A binder for this ABM domain-containing protein from bacteria had to cover a chemically mixed site. The site combined nonpolar side chains, charged groups and exposed backbone across helices, a loop and a strand. Burying such a surface sheds water favorably from the hydrocarbon, but leaves the polar groups needing new partners. All structures and binding effects described here were computed, and none was measured.

Target sequence: MTKFALYVPLEAKPGKEKDVAAFLKSALPLVDAEPGTISWFAIQEGPSSFAIFDTFNDEAGRDAHLNGKVAAALMEKVKTGDLFAKAPQIMKLEIIASKLPK

Starting binder: SNFSEKEFKDMKKKAVDDVKELLKENGIEYDEDELLAVAEDILDEMIKSAGGGADDKDVEEALYAFAFRLYTKLQDLNEEREKKKKQ

In silico complex, binder last:
């Protein structure tokens, strides 16, 4: 039963929108290697507005994701300053209702 | 590893400095001594979990993961502090 989530809004710099989308898509193999990450979504919310939303069965899975290769890759892109207009906010959430595929 | 002790110390300092810059950019207040204590705790945990030698790519990845955890923890601490101010 998934009870925990992360929501990470990401704002692209002007002209970097496709590069942000490409970066997010490039993270999928790293996510596939994480057994504790139950679902992971790279979302486009507007022309330059993106987000990551992901879900976990327990805090251990969420902590492993936050200590994992996806988090490291995101921080690398944040540090190089090329893609994002502002520093990401990492929102730790509890899921109060869900429907998952069988 | 191909990194000297001085090179690793410089890389750690830069990672901490980068986190401070990100916190300031996002308007996240922090206490310097608290930030440094949290950084040492995270680093100690990561070293114990690593279980031994690492190559250069593993070290760079670990420093980015360290920076991410430090930033996230300081964000969490600031959010808790702000909640208490509004109560």
């Amino acid at each position: 039963m998934t009870k925990f989530a992360l929501y990470v809004p990401l704002e692209a710099k002007p002209g970097k929108e496709k590069d942000v989308a490409a970066f997010l898509k490039s993270a999928l193999p790293l996510v596939d290697a994480e057994p504790g990450t139950i679902s992971w979504f790279a979302i486009q919310e507007g022309p330059s507005s993106f987000a990551i939303f992901d879900t976990f069965n327990d805090e251990a899975g969420r902590d492993a994701h936050l200590n994992g290769k996806v988090a490291a890759a995101l921080m690398e892109k944040v540090k190089t300053g090329d893609l994002f207009a502002k520093a990401p906010q990492i929102m730790k959430l509890e899921i109060i209702a869900s429907k998952l595929p069988k | 590893s191909n990194f000297s002790e001085k090179e690793f110390k410089d890389m750690k300092k830069k990672a901490v400095d980068d986190v401070k810059e990100l916190l300031k950019e996002n308007g996240i207040e922090y206490d310097e001594d608290e930030l440094l204590a949290v950084a040492e705790d995270i680093l100690d945990e990561m070293i114990k979990s690593a279980g031994g030698g690492a190559d250069d790519k593993d070290v760079e990845e670990a420093l980015y993961a360290f920076a991410f955890r430090l930033y996230t923890k300081l964000q969490d601490l600031n959010e808790e502090r702000e909640k208490k101010k509004k109560q």

The starting model engaged the site through the binder's first and third helices. Each trial was compared with the reference, meaning the best design up to that point. Swaps always refer to binder residues.

## Trial 1: Leu63Tyr

Leu63Tyr left predicted binding about level with the reference. Neither side chain at this helix 3 position made steady contact with the target, although the binder's Tyr71 gained packing against the target's Ala87. Leucine was retained.

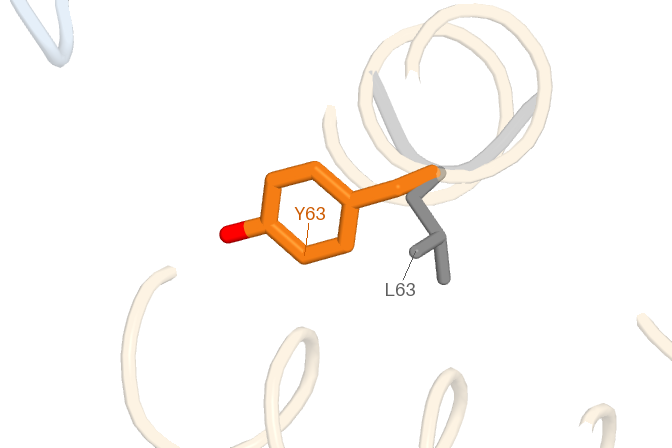
Leu63Tyr, with no target residue near enough to draw; in the close-ups, old side chains are gray, new ones orange and target residues blue. Each close-up shows one of several predicted models, with close polar atoms joined by dashes; a bond that most other predictions lack is treated as absent in the text.

## Trial 2: Ala67Pro

Checked in silico, Ala67Pro looked like a severe downgrade. Alanine had rested against the target's Met75, and the variant could not be placed reliably. Proline lacks the backbone NH that a helix needs, so it probably distorted helix 3.

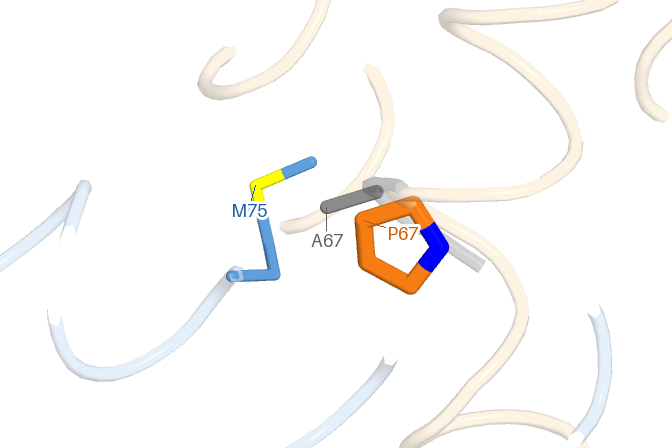
Ala67Pro beside the target's Met75.

## Trial 3: Gln75Lys

With Gln75Lys, the predicted association deteriorated sharply. From helix 3, glutamine had packed against the target's Ile90 and hydrogen-bonded to its backbone. No dependable binding arrangement emerged with lysine, perhaps because its charge was poorly accommodated there.

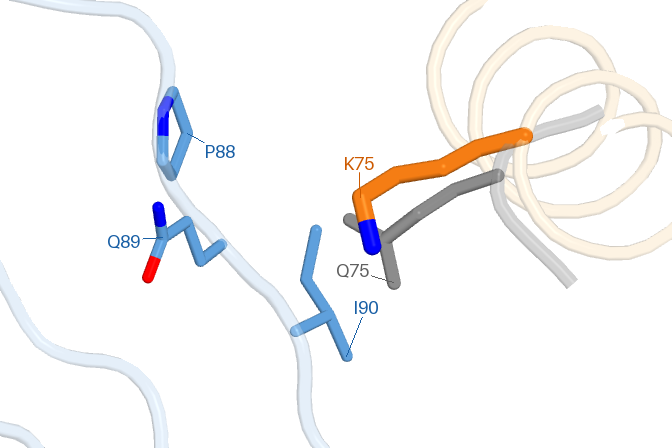
Gln75Lys with the target's Pro88, Gln89 and Ile90.

## Trial 4: Glu61Trp/Tyr64Val

Glu61Trp/Tyr64Val was a large predicted regression. On helix 3, Glu61 had formed a salt bridge with the target's Lys69, while Tyr64 lay across the target's Ala72, Met75, Glu76 and Lys79. The variant's placement was uncertain. Losing either the charge pair or the broad ring could have been responsible.

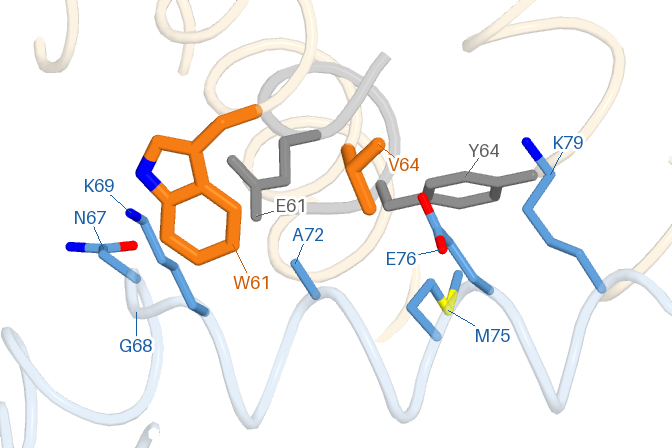
Glu61Trp/Tyr64Val near the target's Lys69, Ala72, Met75, Glu76 and Lys79.

## Trial 5: Glu79Asp

Glu79Asp looked like a wash in the calculations. The helix 3 glutamate had only grazed the target's Gln89, and the shorter aspartate made no lasting contact. Little seemed to depend on that touch, and the reference stood.

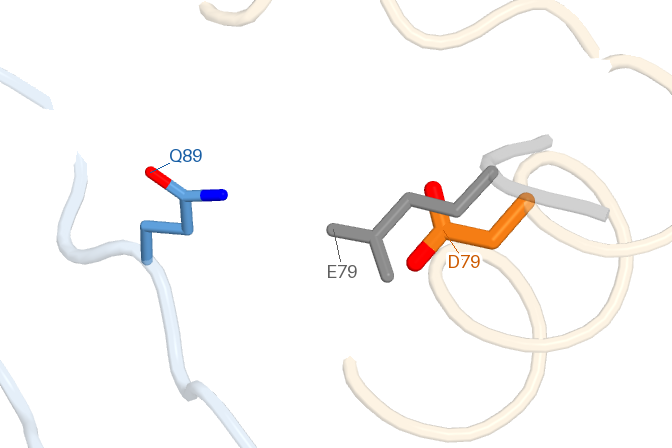
Glu79Asp beside the target's Gln89.

## Trial 6: Phe68Trp/Gln75Thr

With Phe68Trp/Gln75Thr, modelled binding fell steeply. Phe68, on helix 3, had occupied a nonpolar patch formed by the target's Leu66, Ala71, Met75 and Ile90, while Gln75 reached the Ile90 backbone. The model found no convincing complex. A bulkier ring and a short, β-branched threonine were both plausible causes.

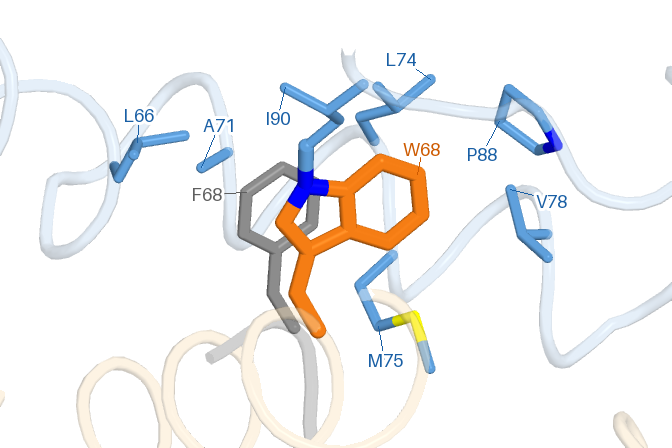
The Phe68Trp swap among the target's Leu66, Ala71, Leu74, Met75 and Ile90.

## Trial 7: Gln75Met

Gln75Met was a predicted improvement and became the reference. Methionine gave up glutamine's hydrogen bond and packing at the target's Ile90 and lay against its Gln89 instead, while the binder's Tyr71 picked up contact with Ile90. The hydrogen bond thus appeared dispensable. Taken with the lysine result, this suggested that a long, uncharged side chain suited the position.

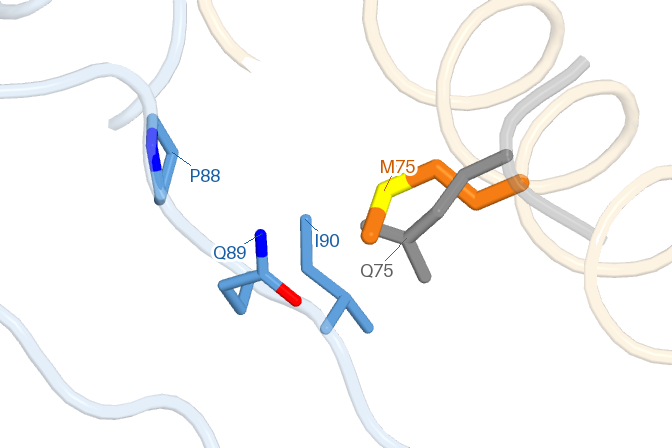
Gln75Met with the target's Pro88, Gln89 and Ile90.

## Trial 8: Arg69Met

In silico, Arg69Met came out as a major downgrade. The helix 3 arginine had both packed against and hydrogen-bonded to the target's Asn67, and the variant had no well-defined position on the target. Methionine preserves much of the hydrocarbon stem, so the missing polar head probably mattered.

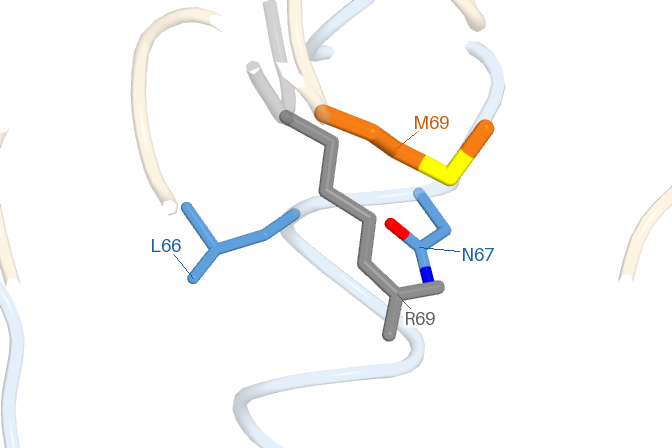
Arg69Met near the target's Leu66 and Asn67.

## Trial 9: Tyr64Phe/Ala65Pro

With Tyr64Phe/Ala65Pro, the association was predicted to weaken greatly. Tyr64 had covered the target helix from Ala72 to Lys79, whereas Ala65 only brushed the target's Asn67 and Ala72. No trustworthy complex resulted. A proline within helix 3 was the likelier culprit, but the loss of tyrosine's hydroxyl was not tested alone.

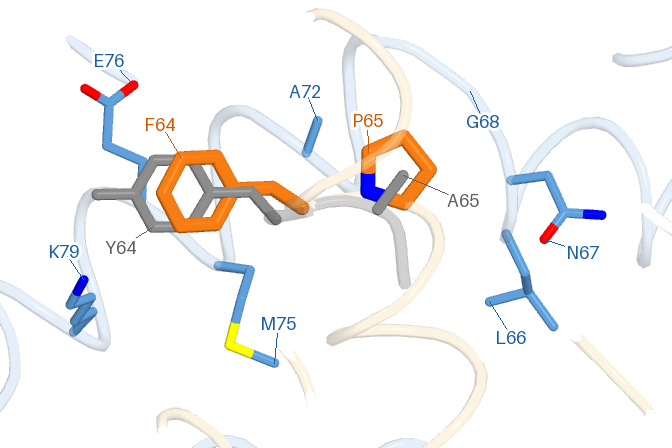
Tyr64Phe/Ala65Pro near the target's Asn67, Ala72, Met75, Glu76 and Lys79.

## Trial 10: Leu22Tyr

Leu22Tyr fell far below the reference in predicted binding. From helix 1, leucine had nestled against the target's Met75, Val78 and Ala87. Tyrosine could not be docked with confidence, possibly because its rigid ring and hydroxyl fitted this small nonpolar patch badly.

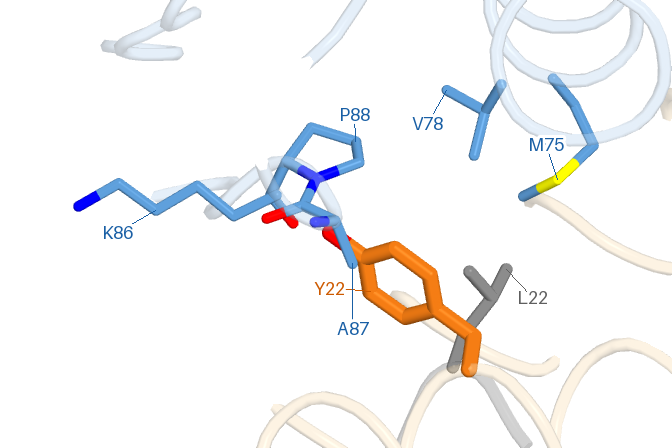
Leu22Tyr with the target's Met75, Val78 and Ala87.

## Trial 11: Leu22Gln

The calculations made Leu22Gln a steep downgrade. Where leucine had met the target's Met75, Val78 and Ala87, glutamine offered a polar amide, and the binding arrangement became uncertain. Since glutamine is close to leucine in size, bulk alone could not explain both results here. The patch seemed to prefer compact hydrocarbon.

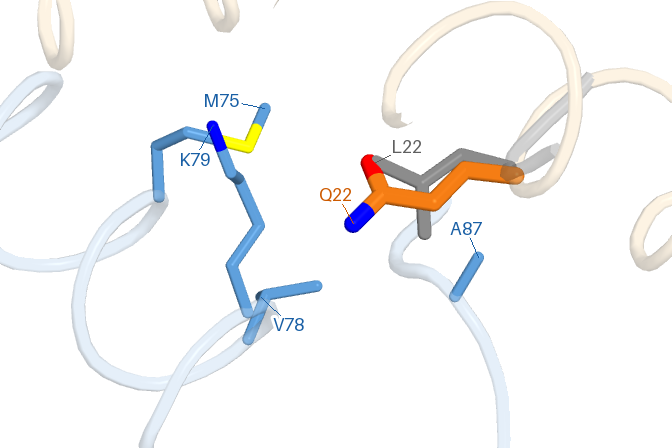
Leu22Gln with the target's Met75, Val78, Lys79 and Ala87.

## Trial 12: Asn26Tyr

With Asn26Tyr, the modelled association improved, giving a new reference. On helix 1, asparagine had touched the target's Ala87 and hydrogen-bonded to its backbone. Tyrosine bonded to the backbone of the target's Phe84 instead and packed along Lys86 and Ala87, probably benefiting from covering more of the loop while keeping a polar partner.

Elsewhere, the binder's Glu61 gained packing on the target's Lys69, while the binder's Glu60 came near the like-charged Glu76. The binder's Leu22, Tyr71 and Met75 lost their contacts with the target's Ala87, Ile90 and Gln89, respectively.

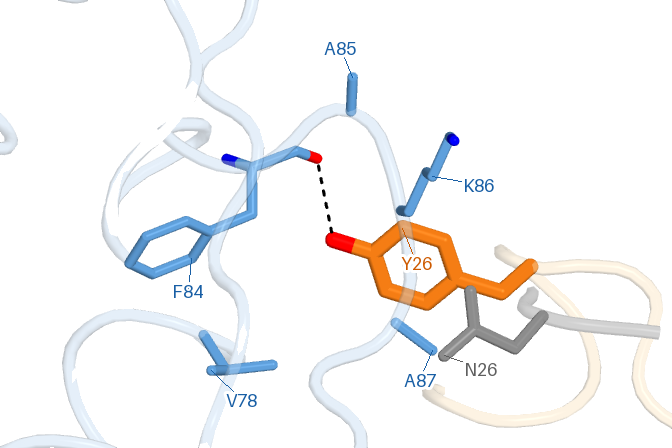
Asn26Tyr with the target's Val78, Phe84, Ala85, Lys86 and Ala87.

## Trial 13: Tyr71Arg

Tyr71Arg was computed to be a severe regression. The helix 3 tyrosine had packed against the target's Met75 and Pro88 and hydrogen-bonded to the Pro88 backbone. The variant found no credible placement. Arginine can donate hydrogen bonds, but a flexible, charged chain was presumably a poor substitute for a ring between nonpolar neighbors.

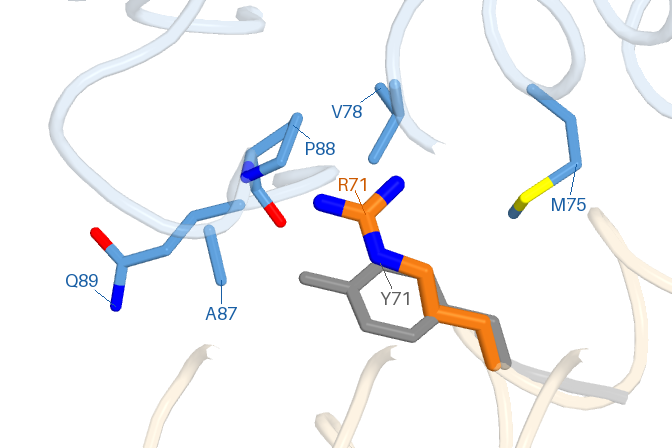
Tyr71Arg with the target's Met75, Val78, Ala87 and Pro88.

## Trial 14: Phe68Ile

In the model, Phe68Ile looked like a large step down. Phenylalanine had spanned the target's Leu66, Ala71, Met75 and Ile90, and with isoleucine the complex was poorly defined. Hydrophobicity alone seemed insufficient, as the smaller, branched side chain probably could not fill the same space.

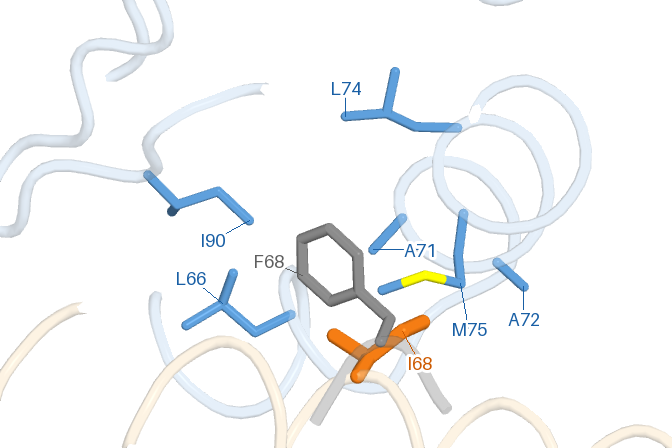
Phe68Ile among the target's Leu66, Ala71, Met75 and Ile90.

## Trial 15: Asp44Lys/Met46Arg

With Asp44Lys/Met46Arg, predicted binding improved, and both swaps entered the reference. Neither original helix 2 residue had made steady contact with the target, nor did Lys44. Arg46, however, hydrogen-bonded to the target's Asn67, and the binder's Arg69 gained a salt bridge with the target's Asp63. These polar links may explain the gain, although neither swap was tested alone.

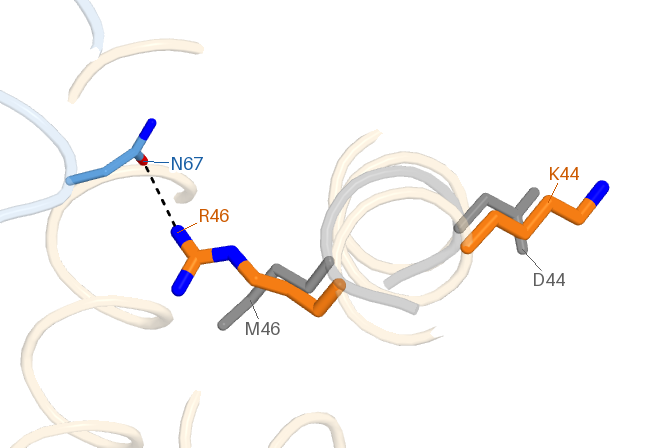
Asp44Lys/Met46Arg, with the target's Asn67.

## Trial 16: Phe68Trp/Arg69Pro

Phe68Trp/Arg69Pro was a predicted regression and was not kept. The binder shifted on the target. Tryptophan lost the target's Leu66 but kept Ala71, Met75 and Ile90, reached Leu74, Val78 and Pro88, and hydrogen-bonded to the Ala71 backbone. Proline only skimmed the target's Leu66 and Asn67, forfeiting arginine's hydrogen bond to Asn67 and salt bridge with Asp63.

The binder's Glu61 also lost the target's Lys69, although the binder's Lys14 gained a salt bridge with Glu76. The patch could apparently hold tryptophan in a shifted complex, so the decline may have owed more to proline, but the two effects were not separated.

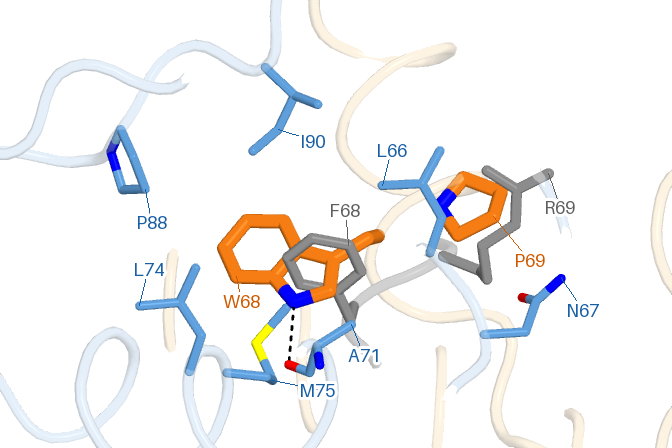
Phe68Trp/Arg69Pro with the target's Leu66, Asn67, Ala71, Leu74, Met75, Pro88 and Ile90.

## What the predictions favored

The best design carried Asn26Tyr/Asp44Lys/Met46Arg/Gln75Met. It had a confidently modelled interface and was predicted to bind far better than the start.

Final binder: SNFSEKEFKDMKKKAVDDVKELLKEYGIEYDEDELLAVAEDILKERIKSAGGGADDKDVEEALYAFAFRLYTKLMDLNEEREKKKKQ

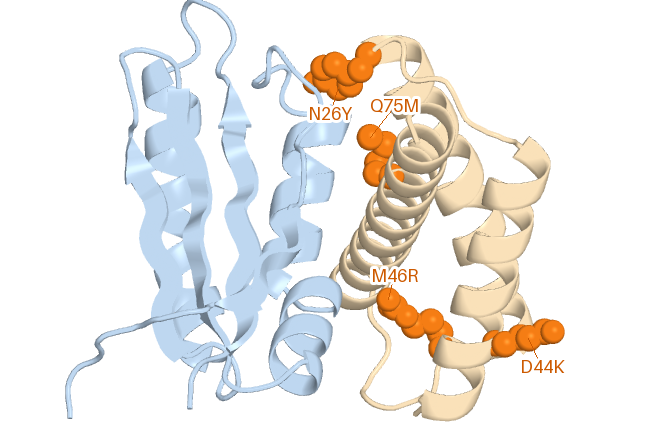
The final complex, with the target pale blue, the binder pale orange and side chains that differ from the start as orange spheres.

The predictions favored a close-fitting nonpolar center around the target's Met75. On the binder, this meant leucine at 22, alanine at 67, phenylalanine at 68 and tyrosines at 64 and 71, with Tyr71 also bonding to the target's backbone. At the margins, they preferred tyrosine at 26 to reach along the target's loop, and uncharged methionine at 75, although that residue's direct contact did not persist.

Polar partners surrounded this center. The binder's Arg46 and Arg69 engaged the target's Asn67, with Arg69 also pairing with Asp63. The binder's Asp18 and Glu21 met the target's Lys79, Glu61 met Lys69, and Asp76 met Lys92, though these acidic residues were never varied singly.

The swaps tried at binder positions 63 and 79 made little predicted difference. The models argued against proline within helix 3, polar replacements at 22, positive charge at 71 or 75, a smaller aliphatic side chain at 68, and the loss of arginine at 69.